# Editing a minibinder against a RimI-like acetylase

An isoleucine on one of the target's helices lay where the binder's first and third helices came together, with side chains from both gathered around it. The target was a ribosomal protein S18 acetylase RimI-like enzyme from Hyphomicrobiales, and the binder was a 67-residue miniprotein. All structures and outcomes here were computed, and none was measured.

Target sequence: MIDVRMATPDEDEVLVRHYLKIWDSYGTPPEHYRPDAAARILSFIRSGREERCLTSFLAIVDGEIAGSASCQLHQSPFPEVIREEQRLHGYIWSVYVADAFRRRGIASALTNKAADYLKSIGCTTAVIHASDAGEPVYRAARFELAKEMRLQFPAE

Starting binder: NSSDEQSVQEIAEIFVLFQKGNISEKNLKRLFKLLPKLAKNPKYRRVYRVYKRAAKKFERKFKRRKR

In silico complex, binder last:
């Protein structure tokens, strides 16, 4: 049985660890991390609760924390000129499931709970940047692909 | 944890219940008791605006169901 509940502020260190594990899973060399990476994540989460309606969820399986997800109001890089009743984007990020608990529907349960919260606060759209591993989960949760185009600049 | 941080947490939990269809008069009253506390803290200005609008939307849904 998967129990998805809201994380409490006392559990922020769990969220920090999970986010760093996601970056580890991308093969991030240790020297690429900022020296204060954990403190930056913690600050982002705490300010997010004050400024962006940030809310996080934990998945509990057999009394253990099996995963987490966070969500918030989207931070656009451009001026917001549309009324929030007509356009309010939410963003889901840091969807993490521990290896021992994979393939049990946990990512889907976390994503659905985050989307429900975003809808409940008036979001008109939920946005997620999916990894290759996450894409089937988000398609099953009825997310549709949108286009983001990238130009990779060569290393010097 | 601050008193405002605890209020935001409780409001968010109520919204999740409301989104599932569990809109109760008890939780609506609690929601509108908590919201003014947020209005007093300028750090939560945006959260208050968004949550107040959502709360009013759920209140209208509750009133329509009782008619």
């Amino acid at each position: 049985m998967i129990d998805v509940r809201m994380a409490t502020p006392d559990e922020d260190e769990v969220l920090v660890r999970h986010y760093l594990k996601i970056w580890d899973s991308y093969g991030t060399p240790p020297e690429h991390y900022r020296p204060d990476a954990a403190a930056r994540i913690l600050s982002f989460i705490r300010s997010g609760r004050e400024e962006r309606c940030l809310t996080s969820f934990l998945a509990i399986v057999d009394g253990e924390i099996a995963g987490s997800a966070s969500c918030q109001l989207h931070q656009s890089p451009f001026p917001e000129v549309i009324r929030e009743e007509q356009r309010l984007h939410g963003y889901i990020w840091s969807v993490y499931v521990a290896d021992a608990f994979r393939r049990r529907g946990i990512a889907s349960a976390l994503t659905n709970k985050a989307a429900d919260y975003l809808k409940s606060i008036g979001c008109t759209t939920a946005v997620i940047h999916a990894s290759d591993a996450g894409e089937p989960v988000y398609r099953a949760a009825r997310f549709e692909l949108a286009k983001e185009m990238r130009l990779q600049f060569p290393a010097e | 944890n601050s008193s405002d941080e605890q209020s935001v947490q409780e409001i968010a939990e109520i919204f999740v219940l409301f989104q599932k269809g569990n809109i109760s008069e008890k939780n609506l009253k609690r929601l509108f008791k908590l919201l003014p506390k947020l209005a007093k803290n300028p750090k939560y200005r945006r959260v208050y605006r968004v949550y107040k609008r959502a709360a009013k939307k759920f209140e209208r849904k509750f009133k329509r169901r009782k008619r």

That isoleucine, Ile121, formed a largely nonpolar surface with the target's Met6, Cys53 and Tyr117. Charged target residues, including Glu50, Glu84 and Lys113, bordered it.

## Phe15Ser

Predicted binding was weaker with Phe15Ser. The phenylalanine, on the binder's first helix, had rested against target Ile121, whereas the small, polar serine only grazed target Ser120. Binder Gln19 also lost its hydrogen bond to the Ser120 backbone.

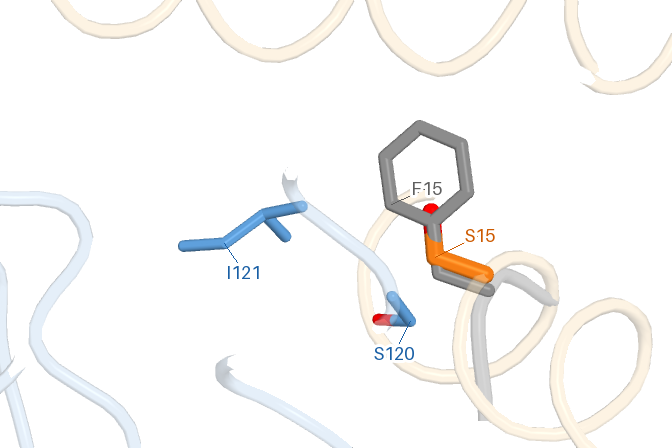
Phe15Ser beside target Ser120 and Ile121, with the old side chain gray, the new one orange and target residues blue. Here and below, any dashes link polar atoms that lie close in one sampled model; the text follows the consensus of the predictions, so the two can differ.

## Val16Arg

Val16Arg was disfavored by the calculation. Valine had packed against target Lys113 and Tyr117. Arginine instead brought a positive charge close to that lysine, probably trading useful packing for repulsion.

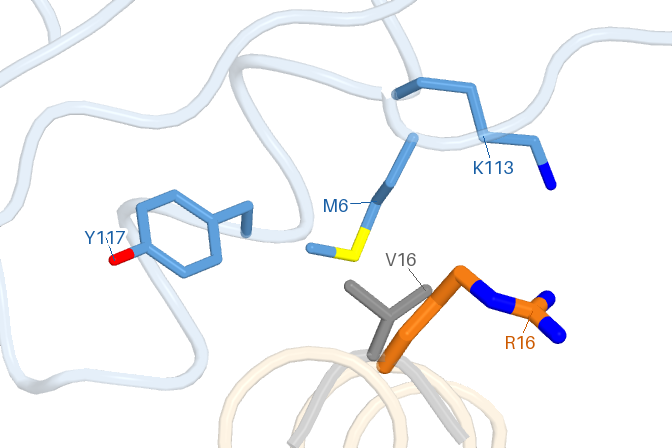
Val16Arg with target Met6, Lys113 and Tyr117.

## Asn1Arg+Val8Asp+Tyr51Trp+Arg53Val

This design was far inferior by the score and could not be placed reliably on the target. Binder Tyr51 had touched target Cys53, Tyr117 and Ile121, and binder Arg53 had formed a salt bridge with target Glu84. Disturbing either could have mattered, but the edits' effects were inseparable.

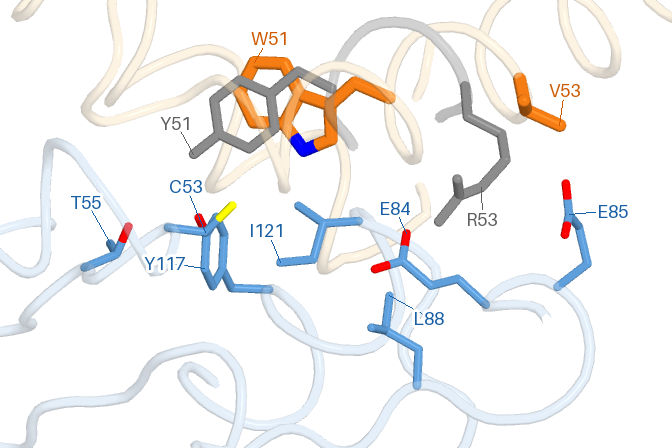
Tyr51Trp and Arg53Val laid onto the earlier pose, near target Cys53, Glu84, Tyr117 and Ile121.

## Tyr51Lys

Predicted affinity decreased sharply with Tyr51Lys, on the third helix. Lysine kept the contact with target Cys53 and the hydrogen bond to Tyr117 but lost Ile121, suggesting that a thin, charged chain could not replace the ring's broad surface. Farther away, binder Glu5 lost its salt bridge to target Arg49.

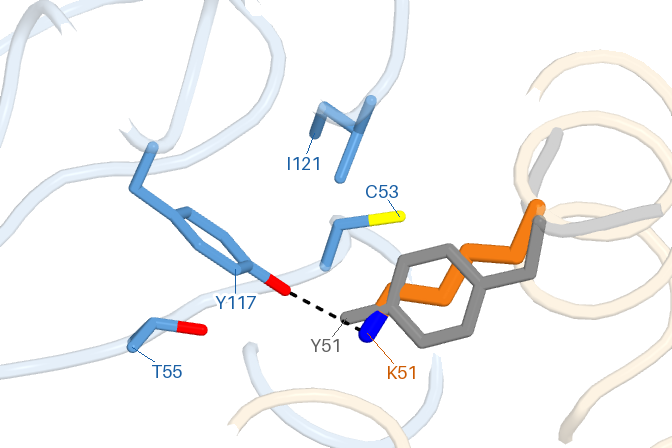
Tyr51Lys among target Cys53, Thr55, Tyr117 and Ile121.

## Glu13Ser+Phe15Asp+Tyr44Phe+Phe58Tyr

The calculation strongly disfavored this combination, leaving its placement uncertain. The original side chains had touched target Met6, Ile121, Glu50 and Ser120, respectively. A charged aspartate facing Ile121 was a plausible problem, though the other edits may have contributed.

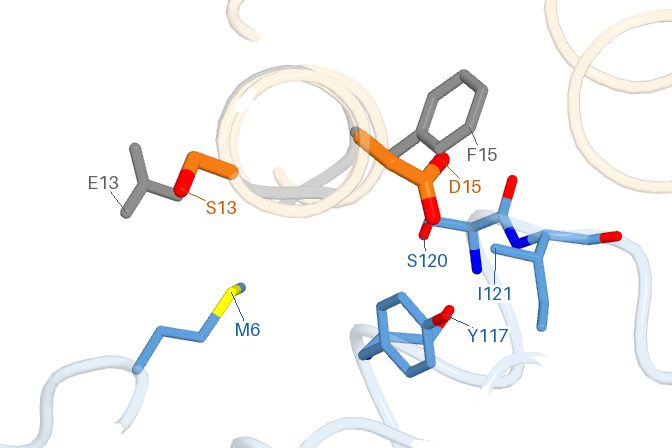
Phe15Asp and Glu13Ser overlaid on the earlier pose, with target Met6, Tyr117 and Ile121.

## Tyr44His

Tyr44His left predicted affinity about the same. From the loop before the binder's third helix, histidine still leaned on target Glu50 and added a hydrogen bond to its backbone. Losses elsewhere, including binder Glu5's salt bridge, may have offset that gain. The starting design remained the current lead.

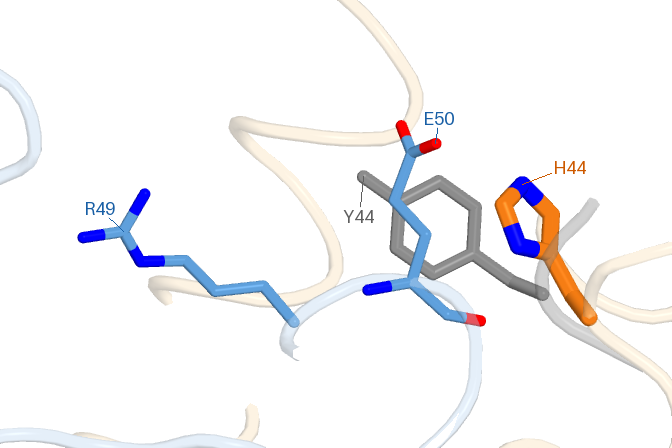
Tyr44His beside target Arg49 and Glu50.

## Lys43Ala

Predicted binding was much weaker after Lys43Ala. The lysine, in the same loop, had lain against target Glu50, which alanine scarcely reached. Both length and positive charge may have helped near that acidic residue, although this small contact change did not fully explain so large a drop.

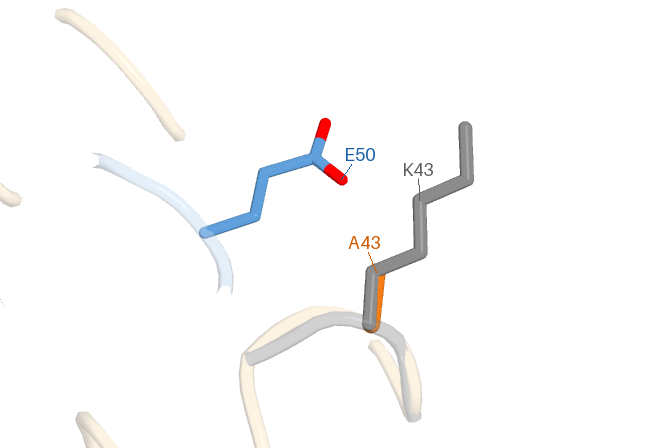
Lys43Ala next to target Glu50.

## Arg46Trp

Arg46Trp gave far lower predicted affinity. The binder's arginine had touched target Leu73 from the third helix. A rigid, bulky ring may have fitted poorly there, but without a trustworthy bound structure the cause stayed open.

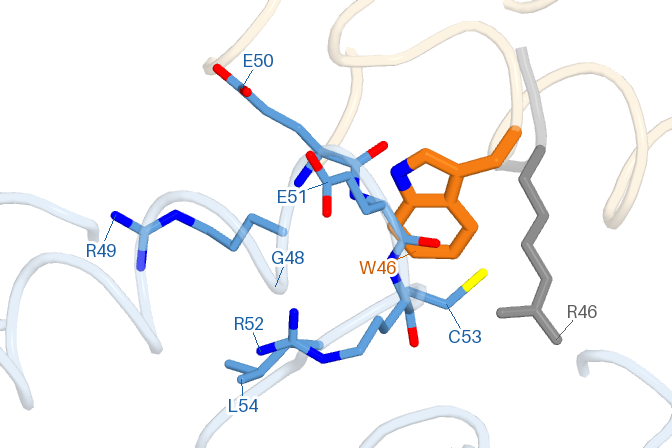
Arg46Trp laid onto the earlier pose, alongside target Gly48 through Leu54.

## Phe15Glu

The Phe15Glu design was inferior by the score. Glutamate reached target Met6 and Tyr117 and hydrogen-bonded to Thr55, but it gave up Ile121, while binder Glu5 and Gln9 lost polar interactions. The new contacts apparently did not repay the loss of the nonpolar ring.

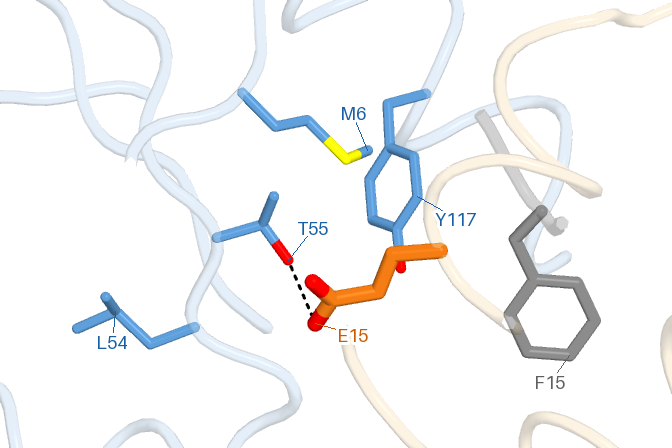
Phe15Glu near target Met6, Thr55 and Tyr117, with the old binder laid onto the new pose.

## Phe15Asn

With Phe15Asn, predicted affinity decreased greatly. The binder shifted, and asparagine sat against target Met6 instead of Ile121. Serine, glutamate and asparagine had all lost that isoleucine, which suggested that hydrophobic packing there helped seat the first helix.

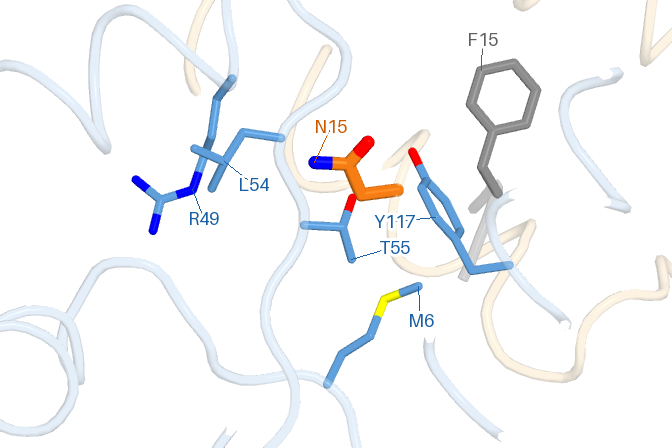
Phe15Asn near target Met6, Thr55 and Tyr117, with the old binder superimposed on the new pose.

## Ser2Arg

Predicted binding was stronger with Ser2Arg. Serine, at the start of the first helix, had lacked a consistent partner, whereas the long, positive arginine formed a salt bridge with target Asp10. Binder Arg46 also paired with target Glu84. These charge pairs probably helped because they came without disturbing the central packing. The design became the current lead, and Arg2 was carried forward.

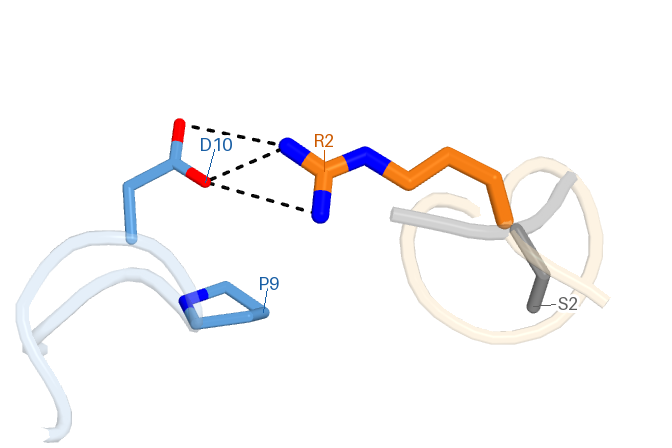
Ser2Arg beside target Pro9 and Asp10.

## Phe15Arg+Lys20Arg+Arg49Leu+Tyr51Arg

This set was heavily disfavored by the calculation relative to the current lead, and no dependable binding arrangement emerged. It put charges in place of binder Phe15 and Tyr51, which had covered target Ile121, and removed binder Arg49, a partner of target Glu84. Any of these changes could have contributed.

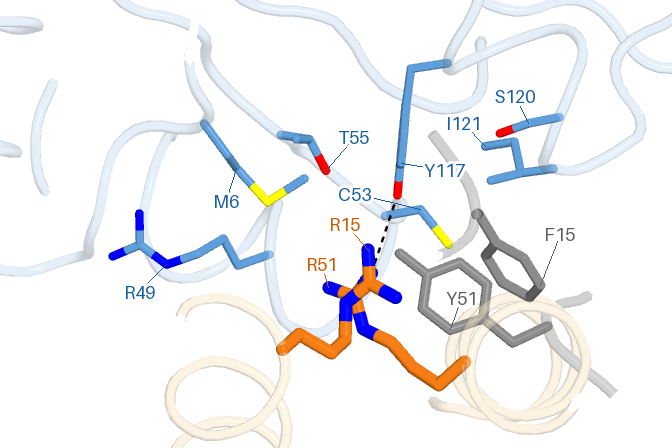
Tyr51Arg and Phe15Arg with target Cys53, Tyr117 and Ile121.

## Arg2Val+Gln9Val+Ala12Leu+Tyr51Met

Predicted affinity was far lower for this design, whose position on the target was unresolved. The edits removed side chains that had made polar links to target Asp10, Ala7 and Tyr117. They also enlarged binder Ala12, possibly crowding target Met6 and Tyr117.

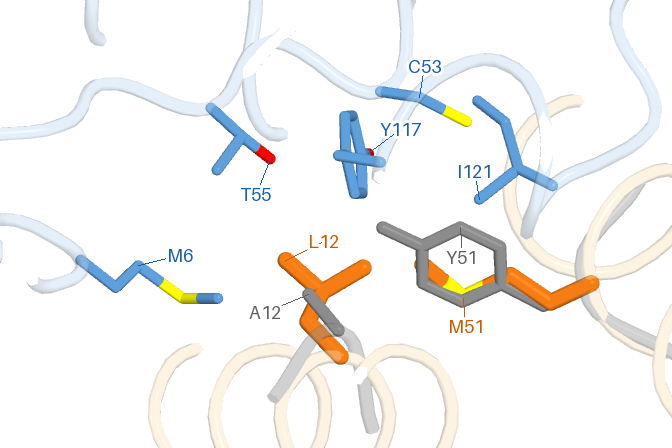
Ala12Leu and Tyr51Met with target Met6, Cys53, Tyr117 and Ile121.

## Asn1Asp+Ala12Leu+Lys43Glu+Arg53Lys

Together these edits made predicted binding much weaker, again with no reliable placement. Leucine may have been too large for binder position 12, and Lys43Glu put a negative charge where the binder had met target Glu50. Neither explanation was tested alone.

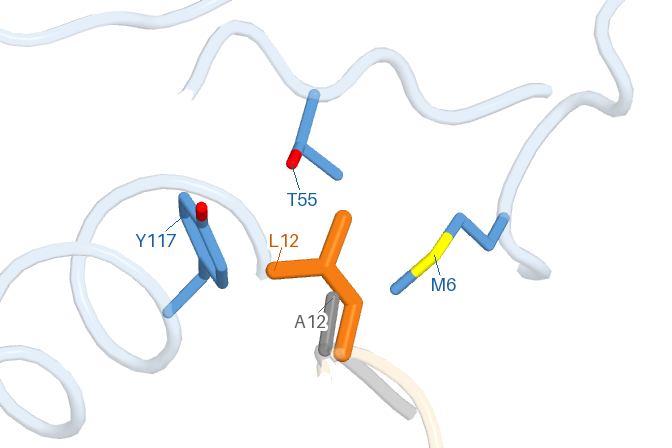
Ala12Leu laid onto the earlier pose, near target Met6, Thr55 and Tyr117.

## Gln9Asn+Gln19Gly+Tyr44Phe+Lys57Arg

This design was about level with the current lead by the score and was not kept. The shorter binder residues at 9 and 19 only brushed the target, as did Arg57, while Phe44 preserved packing against target Glu50. Binder Phe15 gained contacts with target Tyr117 and Ser120, perhaps compensating for the missing glutamines.

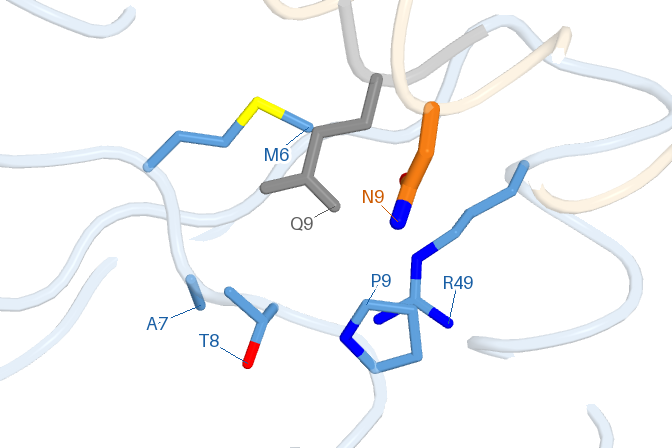
Gln9Asn near target Met6, Ala7, Pro9 and Arg49.

## Glu5Ala+Gln9Leu+Arg49Lys+Phe58Val

Predicted affinity decreased with this combination. Binder positions 5 and 49 lost their salt bridges to target Arg49 and Glu84, respectively, even though lysine kept the positive charge at 49. Binder Val58 fell short of target Ser120, and Leu9 touched target Pro9 but could not supply glutamine's hydrogen bond. The cost may have been shared among these losses.

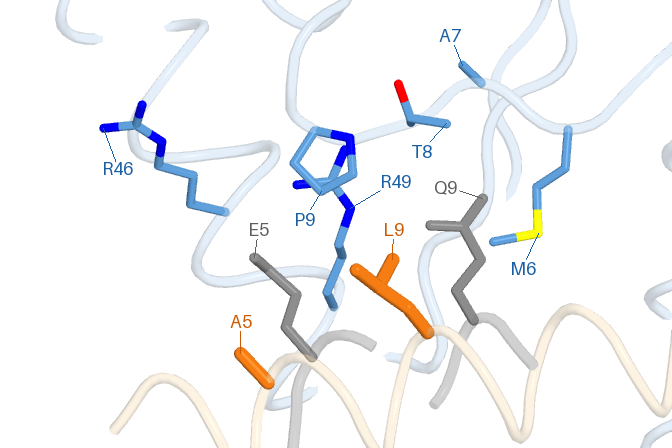
Gln9Leu and Glu5Ala with target Met6, Ala7, Pro9 and Arg49.

## Val16Leu+Arg45Lys+Val47Thr+Val50Ile

The calculation favored this design, and it became the current lead. Binder Thr47, similar to valine in shape but carrying a hydroxyl, hydrogen-bonded to the target backbone at Arg49, Glu50 and Cys53. Binder Ile50 retained target Cys53 and Ile121 and extended to Leu73. Binder Leu16 kept target Tyr117 and exchanged Lys113 for Phe57 and Asp116, while position 45 still had no lasting contact. Fuller packing and the new hydrogen bonds were both plausible contributors, but no edit was isolated.

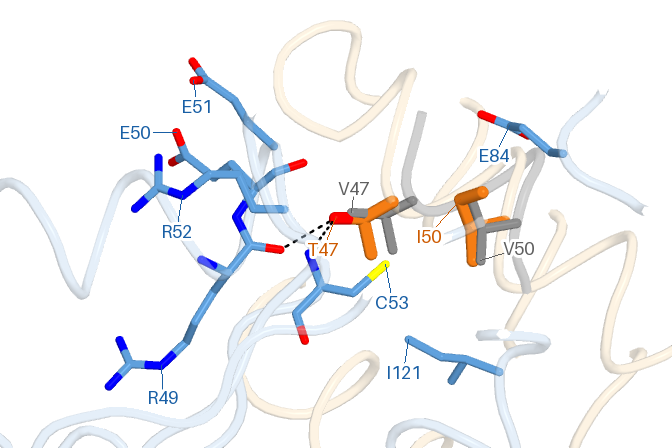
Val47Thr and Val50Ile with target Arg49, Glu50, Cys53 and Ile121.

## Ser2Arg+Val16Leu+Arg45Lys+Val47Thr+Val50Ile

These accumulated edits gave the best design overall, with a confidently modelled interface and far stronger predicted binding than the start.

Final binder: NRSDEQSVQEIAEIFLLFQKGNISEKNLKRLFKLLPKLAKNPKYKRTYRIYKRAAKKFERKFKRRKR

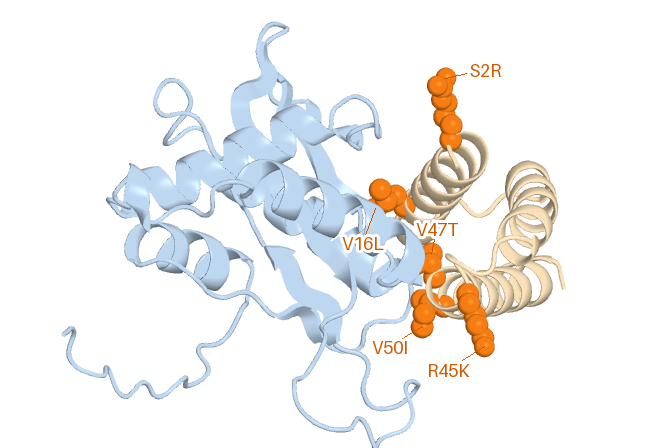
The final complex, with the target pale blue, the binder pale orange and side chains that differ from the start as orange spheres.

## What this target wanted from a binder

The predictions favored a nonpolar center, with binder Phe15 and Tyr51 against target Ile121 and the tyrosine also hydrogen-bonded to target Tyr117. Around them, the best binder had a small Ala12, medium-sized aliphatic side chains at 16 and 50, and a threonine at 47 to meet the target backbone. Support for those surrounding choices came mostly from combined edits.

At the edges, the predictions favored long, positive binder side chains: Lys43 by target Glu50, Arg46 by target Glu51, and Arg2, although its salt bridge to target Asp10 was not among the final contacts. Binder Arg49 and Arg53 stayed paired with target Glu84. Position 44 tolerated other aromatic rings.

The calculation disfavored polar or charged replacements for binder Phe15, lysine at 51, arginine at 16 beside target Lys113, alanine at 43 and tryptophan at 46. An extra hydrogen bond did not by itself ensure a gain. Predicted affinity rose in designs that added contacts while keeping the aromatic packing on target Ile121 intact.